# Mutating a minibinder against a MoaD/ThiS family protein

A phenylalanine on a strand stood at the centre of the site, with both helices of a 75-residue minibinder resting against it. It belonged to our target, a MoaD/ThiS family protein from Flavobacteriaceae. Every structure here was a model, and every effect on binding was computed rather than measured.

The target: MEITILTFGILSDLLEKEEFQVQLTPEMNVLNFKQYLLENFSKLNGYSNFSVAINETYASDDTIIKEKDIIALIPPVSGG

The starting binder: DEAVRRFIARVLFFLKIALRLIREIRREARSGSSRAAARLYKLAERLESALEILPSEVRRFRRRRARRRRRRRRR

Structure prediction before any mutation:
Amino acid sequence: MEITILTFGILSDLLEKEEFQVQLTPEMNVLNFKQYLLENFSKLNGYSNFSVAINETYASDDTIIKEKDIIALIPPVSGG
Amino acid sequence: DEAVRRFIARVLFFLKIALRLIREIRREARSGSSRAAARLYKLAERLESALEILPSEVRRFRRRRARRRRRRRRR
């Protein structure tokens, strides 16, 4: 299934893209998706605690990603 | 300008996330469930993250425009 990924904040700089598409296996959940990103985009290793929002709503790790979902990668709160 | 439109669309997308988080916080505060405190803390953290992104998006947008103005190279 093809998924559109939006990046925000420092993640846009690290990935050098504000938007891109990836092919994911069906019924992948958010947890597996985060692992996929960390394995395939090594520049994210310093920001492994980023959050995922699906269709404008923060998603739990158990949430199943569906075809044509729009996924946003949101960097963690900066310390201070 | 296409860059401006994209920037506005990204900001609006993020504002919708923040509004939904506020609605969830209000719902959790009224639920009175035993786990509400933990969920409220998590929701507040997410709201902070969302609110920190907007200044970052503005700064990044400004950097891109500054780079375009400096496209003229020293030689």

That phenylalanine was target F8. Throughout, mutated residues are the binder's, and the partners they touched are the target's. Each design was built on the best so far, the incumbent, and compared with it.

1. We began with F14M, in the first helix, where the phenylalanine lay against target F8 and I74. As far as predicted binding went, the mutation was beneficial, and this became the incumbent. M14 kept the contact with F8; perhaps a flexible chain fitted beside that ring more comfortably than another ring did.

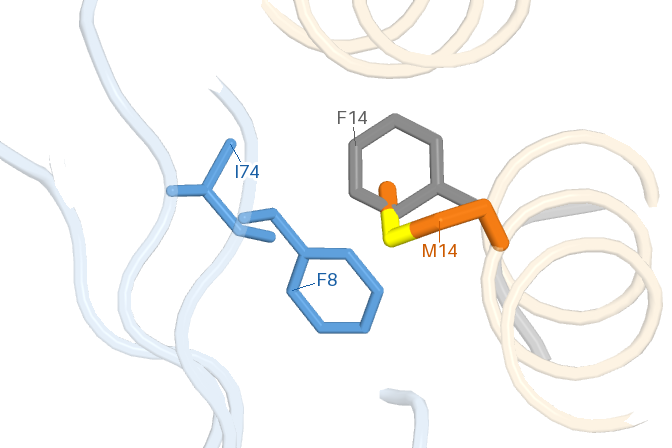
F14M beside target F8 and I74, with the old side chain gray, the new one orange and target residues blue. Only one of the repeated predictions is pictured each time, with dashes for its possible hydrogen bonds; the discussion ignores those that don't recur across predictions.

2. R20N replaced an arginine that leaned on target E56 and formed a salt bridge with it. The variant showed essentially no change in predicted affinity and was set aside. N20 hydrogen-bonded to the E56 backbone, plausibly trading one polar interaction for another.

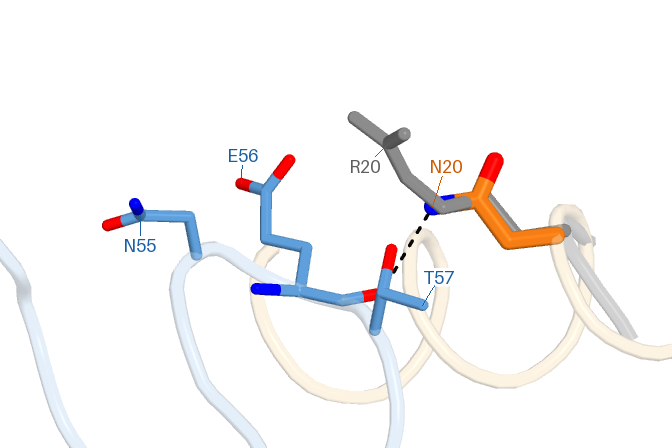
R20N near target N55, E56 and T57.

3. Next came R10F+R46M+R63Y. R10 had hydrogen-bonded to target S12 and the backbone of T7 and E18, rested on F8 and paired with E18's charge. R46 touched Y58, while R63 had no steady partner. The computed verdict was a large loss. No reliable pose emerged, so the loss of R10's network was only a suspected cause.

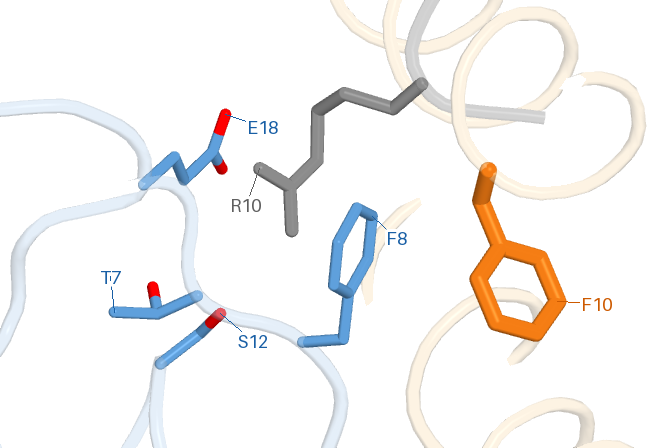
R10F with target T7, F8, S12 and E18.

4. M14F+I53V+R60K altered two residues lying on target F8, with I53 also reaching P75, and an arginine paired with D13. The predicted binding call was a loss. V53 kept both partners, K60 kept the salt bridge and added a bond to the G9 backbone, and F14 regained I74. Undoing the first mutation was a likely contributor.

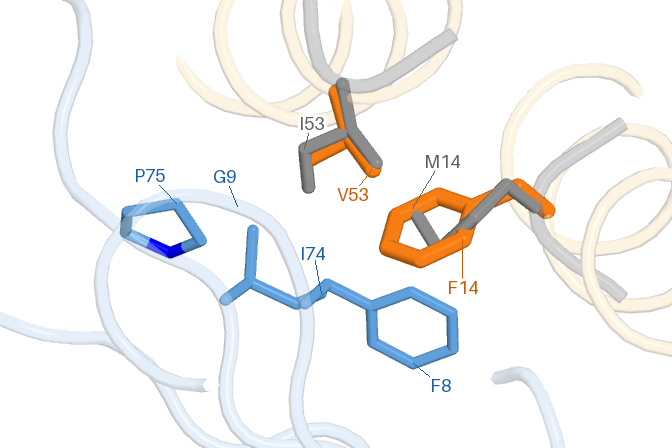
I53V and M14F among target F8, G9, I74 and P75.

5. In F13Y+E48R, the old phenylalanine sat among target L6, F8, E56, I70 and A72, and the glutamate against V77. For modelled binding, the pair was neutral. Both replacements kept those neighbours, and Y13 added hydrogen bonds to the backbone of N55, E56 and I70. These may only have repaid the cost of taking a hydroxyl out of water.

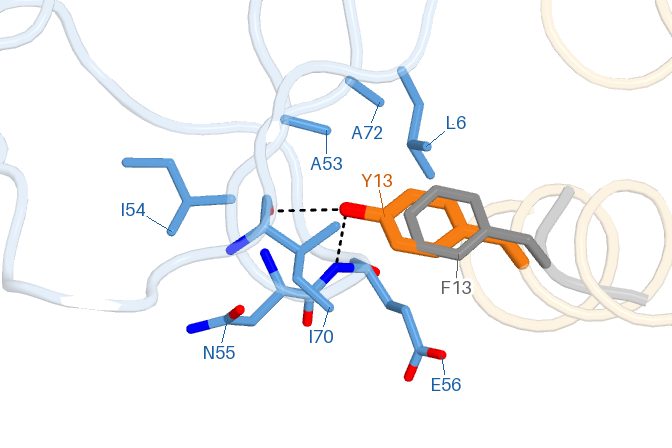
F13Y amid target L6, N55, E56, I70 and A72.

6. R10Q+L21I+S56D changed the arginine bound to target T7 and E18, a leucine on Y58 and a serine grazing G9. This variant suffered a large loss in predicted affinity. The binder could not be placed with confidence. Glutamine may have lacked arginine's reach, though the other mutations could have shared the blame.

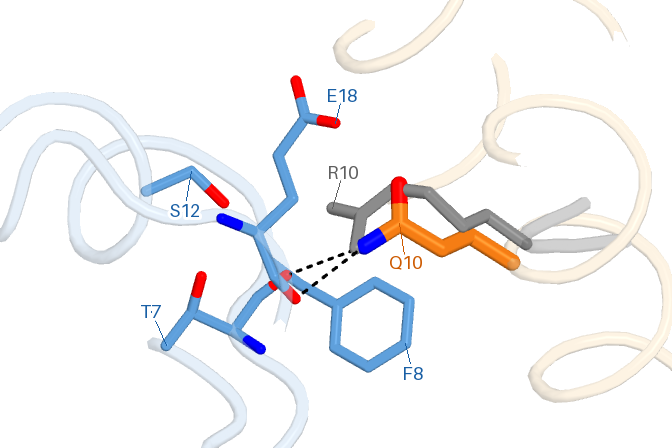
R10Q with target T7, F8, S12 and E18.

7. R6A+E45A+R60K replaced arginines paired with target E18 and D13, respectively, and a glutamate that brushed V77. The verdict, as computed, was neutral. A6 let go of E18, while K60 held D13 and bonded to the G9 backbone. Either the effects cancelled or each was small.

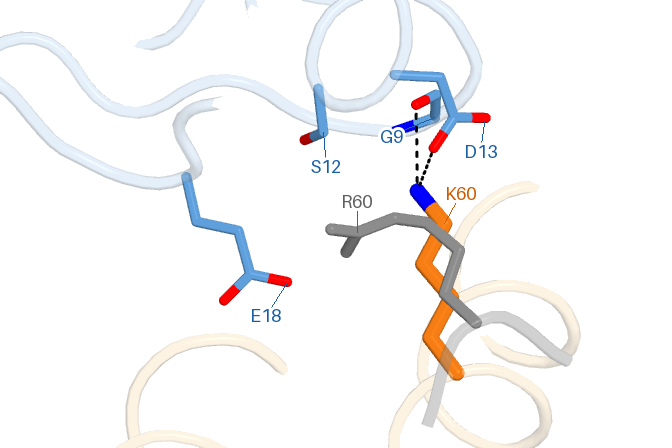
R60K near target G9, S12, D13 and E18.

8. Before I17L+R20N+S56Q, I17 lay on target E56 and Y58, R20 paired with E56, and S56 skimmed G9. The predicted call was a gain, and all three were carried forward. L17 additionally reached T57 and I74, N20 bonded to the E56 backbone, and Q56 still hardly met G9. Since R20N alone had been neutral, leucine's broader packing was a plausible but unisolated explanation.

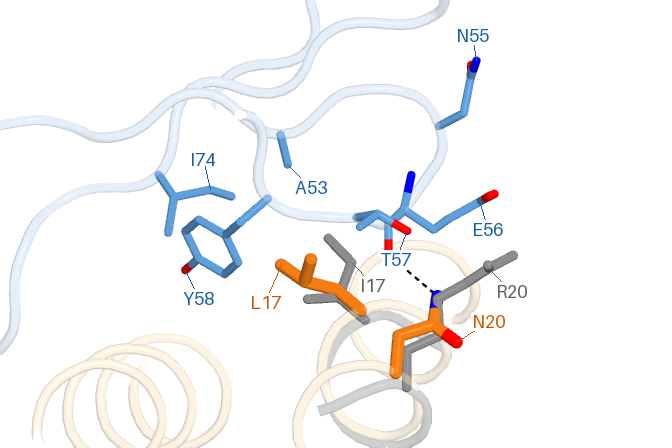
I17L and R20N facing target E56, T57, Y58 and I74.

9. R46F+S49I+E57M made the second helix more hydrophobic. R46 had rested on target Y58 and E57 on F8, while S49 touched V77 and bonded to the P75 backbone. As far as expected binding went, the set was neutral. F46 and M57 kept their packing, and I49 spread across I74 through V77. Binder F13 and M14 each lost a contact, possibly offsetting that.

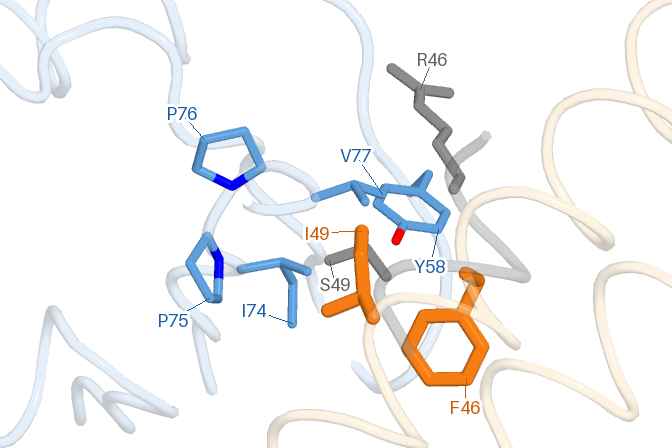
S49I and R46F against target Y58 and I74 through V77.

10. R10H+F13V+E57L changed three residues around target F8: R10 also bonded to T7 and E18, F13 extended to E56, I70 and A72, and E57 sat near E18's like charge. The variant left predicted affinity about the same. H10 preserved both backbone bonds, V13 touched only L6 and F8, and L57 stayed on F8. Relief of charge repulsion may have balanced the lost packing.

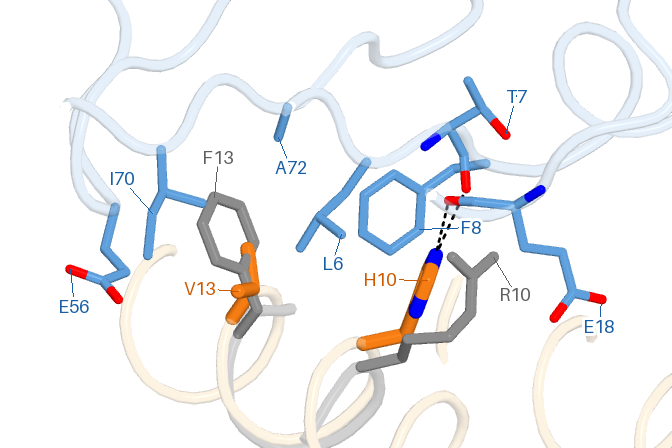
R10H and F13V with target L6, T7, F8, E18, E56, I70 and A72.

11. V4R+R73Q involved a first-helix residue and a loop residue, neither in steady contact with the target. The computed verdict was neutral. Their replacements found no partners either, presumably being too far from the interface.

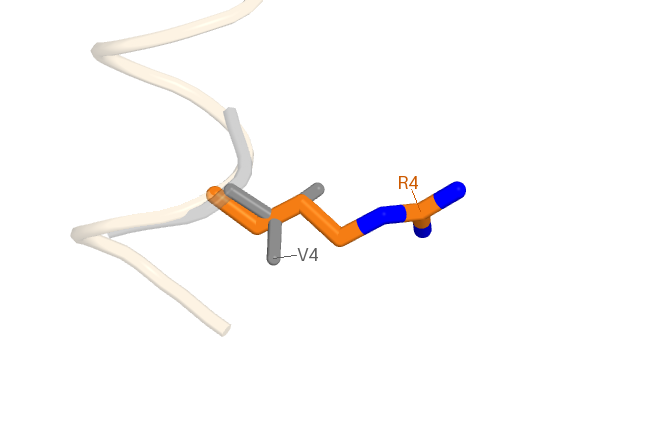
V4R, with no target residue close enough to draw.

12. R6M+R10Y+R60H removed three arginines: one grazing target E18, one holding T7, F8 and E18, and one paired with D13. The binding call was a large predicted loss. There was no trustworthy pose to inspect, but stripping positive charge from beside these acidic residues could have contributed.

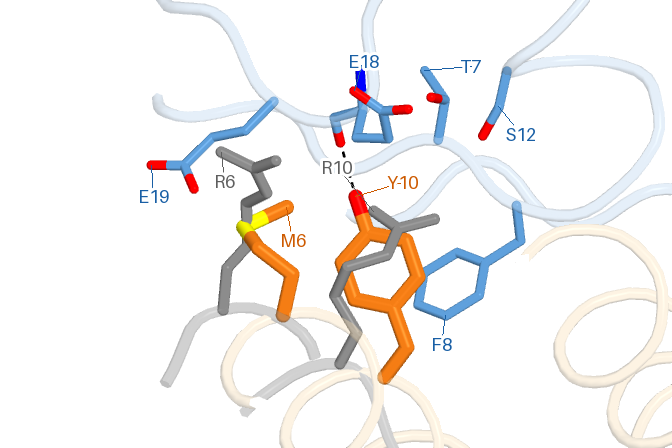
R10Y and R6M near target T7, F8, S12, E18 and E19.

13. In N20K+S49F+R64H, the outgoing residues bonded to the target's E56 backbone, P75 backbone and E18 side chain, respectively. For predicted binding, the combination was detrimental. K20 gained a salt bridge to E56 and F49 covered I74, P75 and V77, but H64 lost hold of E18. That broken pair, or too much bulk at binder position 49, might have outweighed the additions.

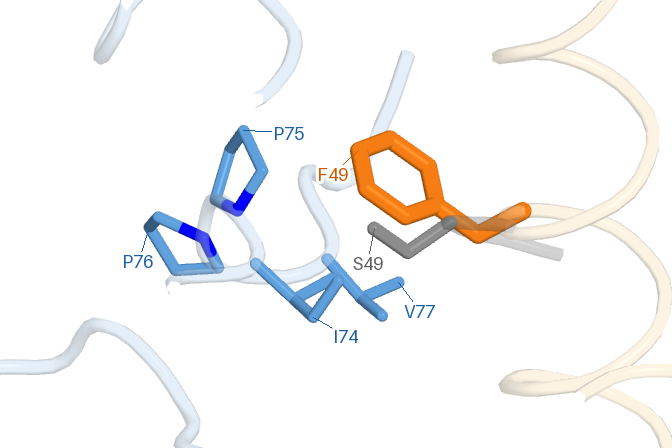
S49F beside target I74, P75, P76 and V77.

14. R46M+Q56Y+E57T replaced residues lying on target Y58, lightly on G9, and on F8. The variant lost affinity in the prediction. M46 stayed on Y58, and Y56 engaged G9, I10 and D13, but T57 scarcely reached F8, and binder R64 parted from target E18. The new contacts apparently did not cover those costs.

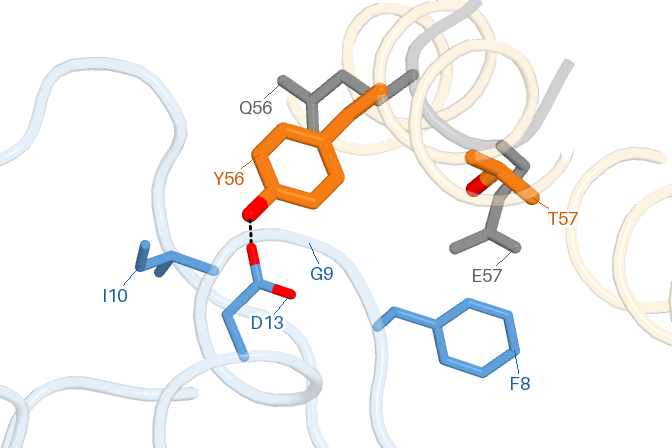
Q56Y and E57T with target F8, G9, I10 and D13.

15. K16R+S49V changed a lysine resting on target E56 and the serine touching P75 and V77. The computed verdict was a gain, giving a new incumbent. R16 formed a salt bridge with E56, and V49 sat on V77 without serine's hydrogen bond. The charge pair, the compact hydrophobic contact or both could have been responsible.

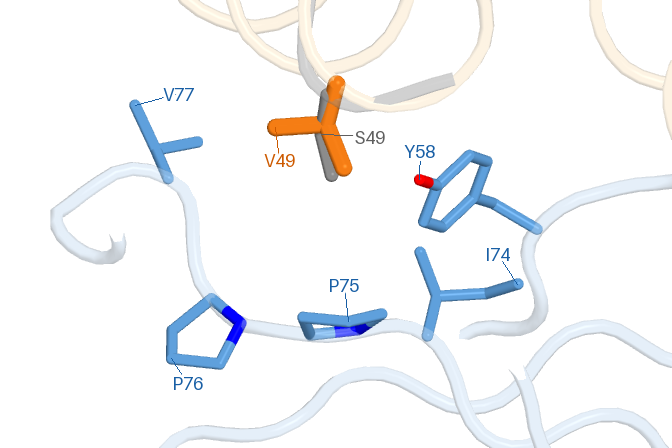
S49V near target Y58 and I74 through V77.

16. R10Y+R16K+E24N replaced arginines paired with target E18 and E56, and a glutamate just reaching T57. The predicted call was a large loss. Y10 retained the backbone bonds to T7 and E18, and K16 still touched E56, but both salt bridges disappeared, which probably accounted for part of the drop.

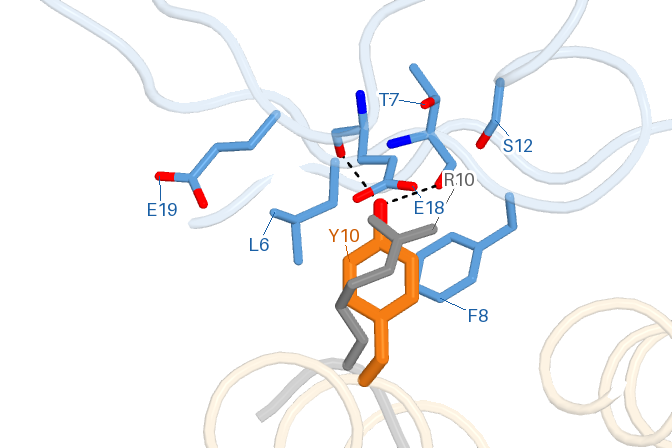
R10Y among target L6, T7, F8 and E18.

17. In R6T+E48G+A50V, only R6 had touched the target, glancing off E18 and E19. As far as modelled binding went, the mutations were neutral. T6 and G48 had no steady partners and V50 merely brushed Y58, suggesting that these positions were peripheral.

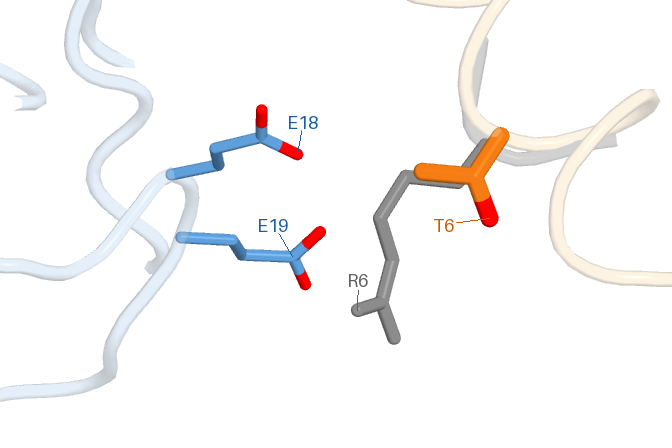
R6T near target E18 and E19.

18. D1S+E45A+R60K changed a terminal residue with no steady partner, a glutamate on target V77 and the arginine paired with D13. The variant gained predicted affinity and became the incumbent. S1 stayed free, A45 remained on V77, and K60 added a G9 backbone bond to its salt bridge. E45A and R60K had also appeared in neutral design 7, so the contacts did not fully explain this gain.

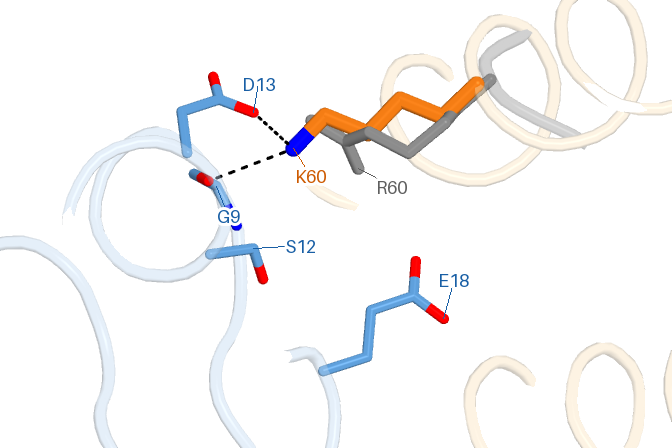
R60K beside target G9, S12, D13 and E18.

Design 18 was the best overall, with far better predicted binding than the start. It carried D1S+F14M+K16R+I17L+R20N+E45A+S49V+S56Q+R60K.

Its sequence: SEAVRRFIARVLFMLRLALNLIREIRREARSGSSRAAARLYKLAARLEVALEILPQEVRKFRRRRARRRRRRRRR

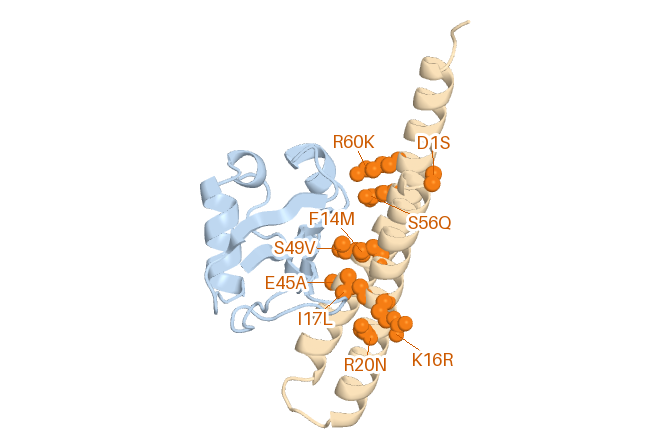
The final complex, with the target pale blue, the binder pale orange and side chains that differ from the start as orange spheres.

So what did this target want? The predictions favored a hydrophobic centre, with binder F13, M14 and I53 around target F8, and binder L17 and L21 on target Y58. Methionine over phenylalanine at binder position 14 was the only benefit isolated by a single mutation. Against target V77, a compact valine at binder position 49 accompanied a gain, whereas isoleucine came with no change and phenylalanine with a loss.

Around that centre, the predictions favored positive side chains facing the target's acids: binder R10 and R64 at E18, R16 at E56, and K60 at D13. At binder position 20, a neutral hydrogen bond sufficed. They argued most strongly against disturbing binder R10. Every large loss included phenylalanine, glutamine or tyrosine there, always alongside other mutations, and histidine was the only replacement tolerated. Nor did they reward adding aromatic bulk simply to touch more of the target, especially when an existing salt bridge was lost along the way.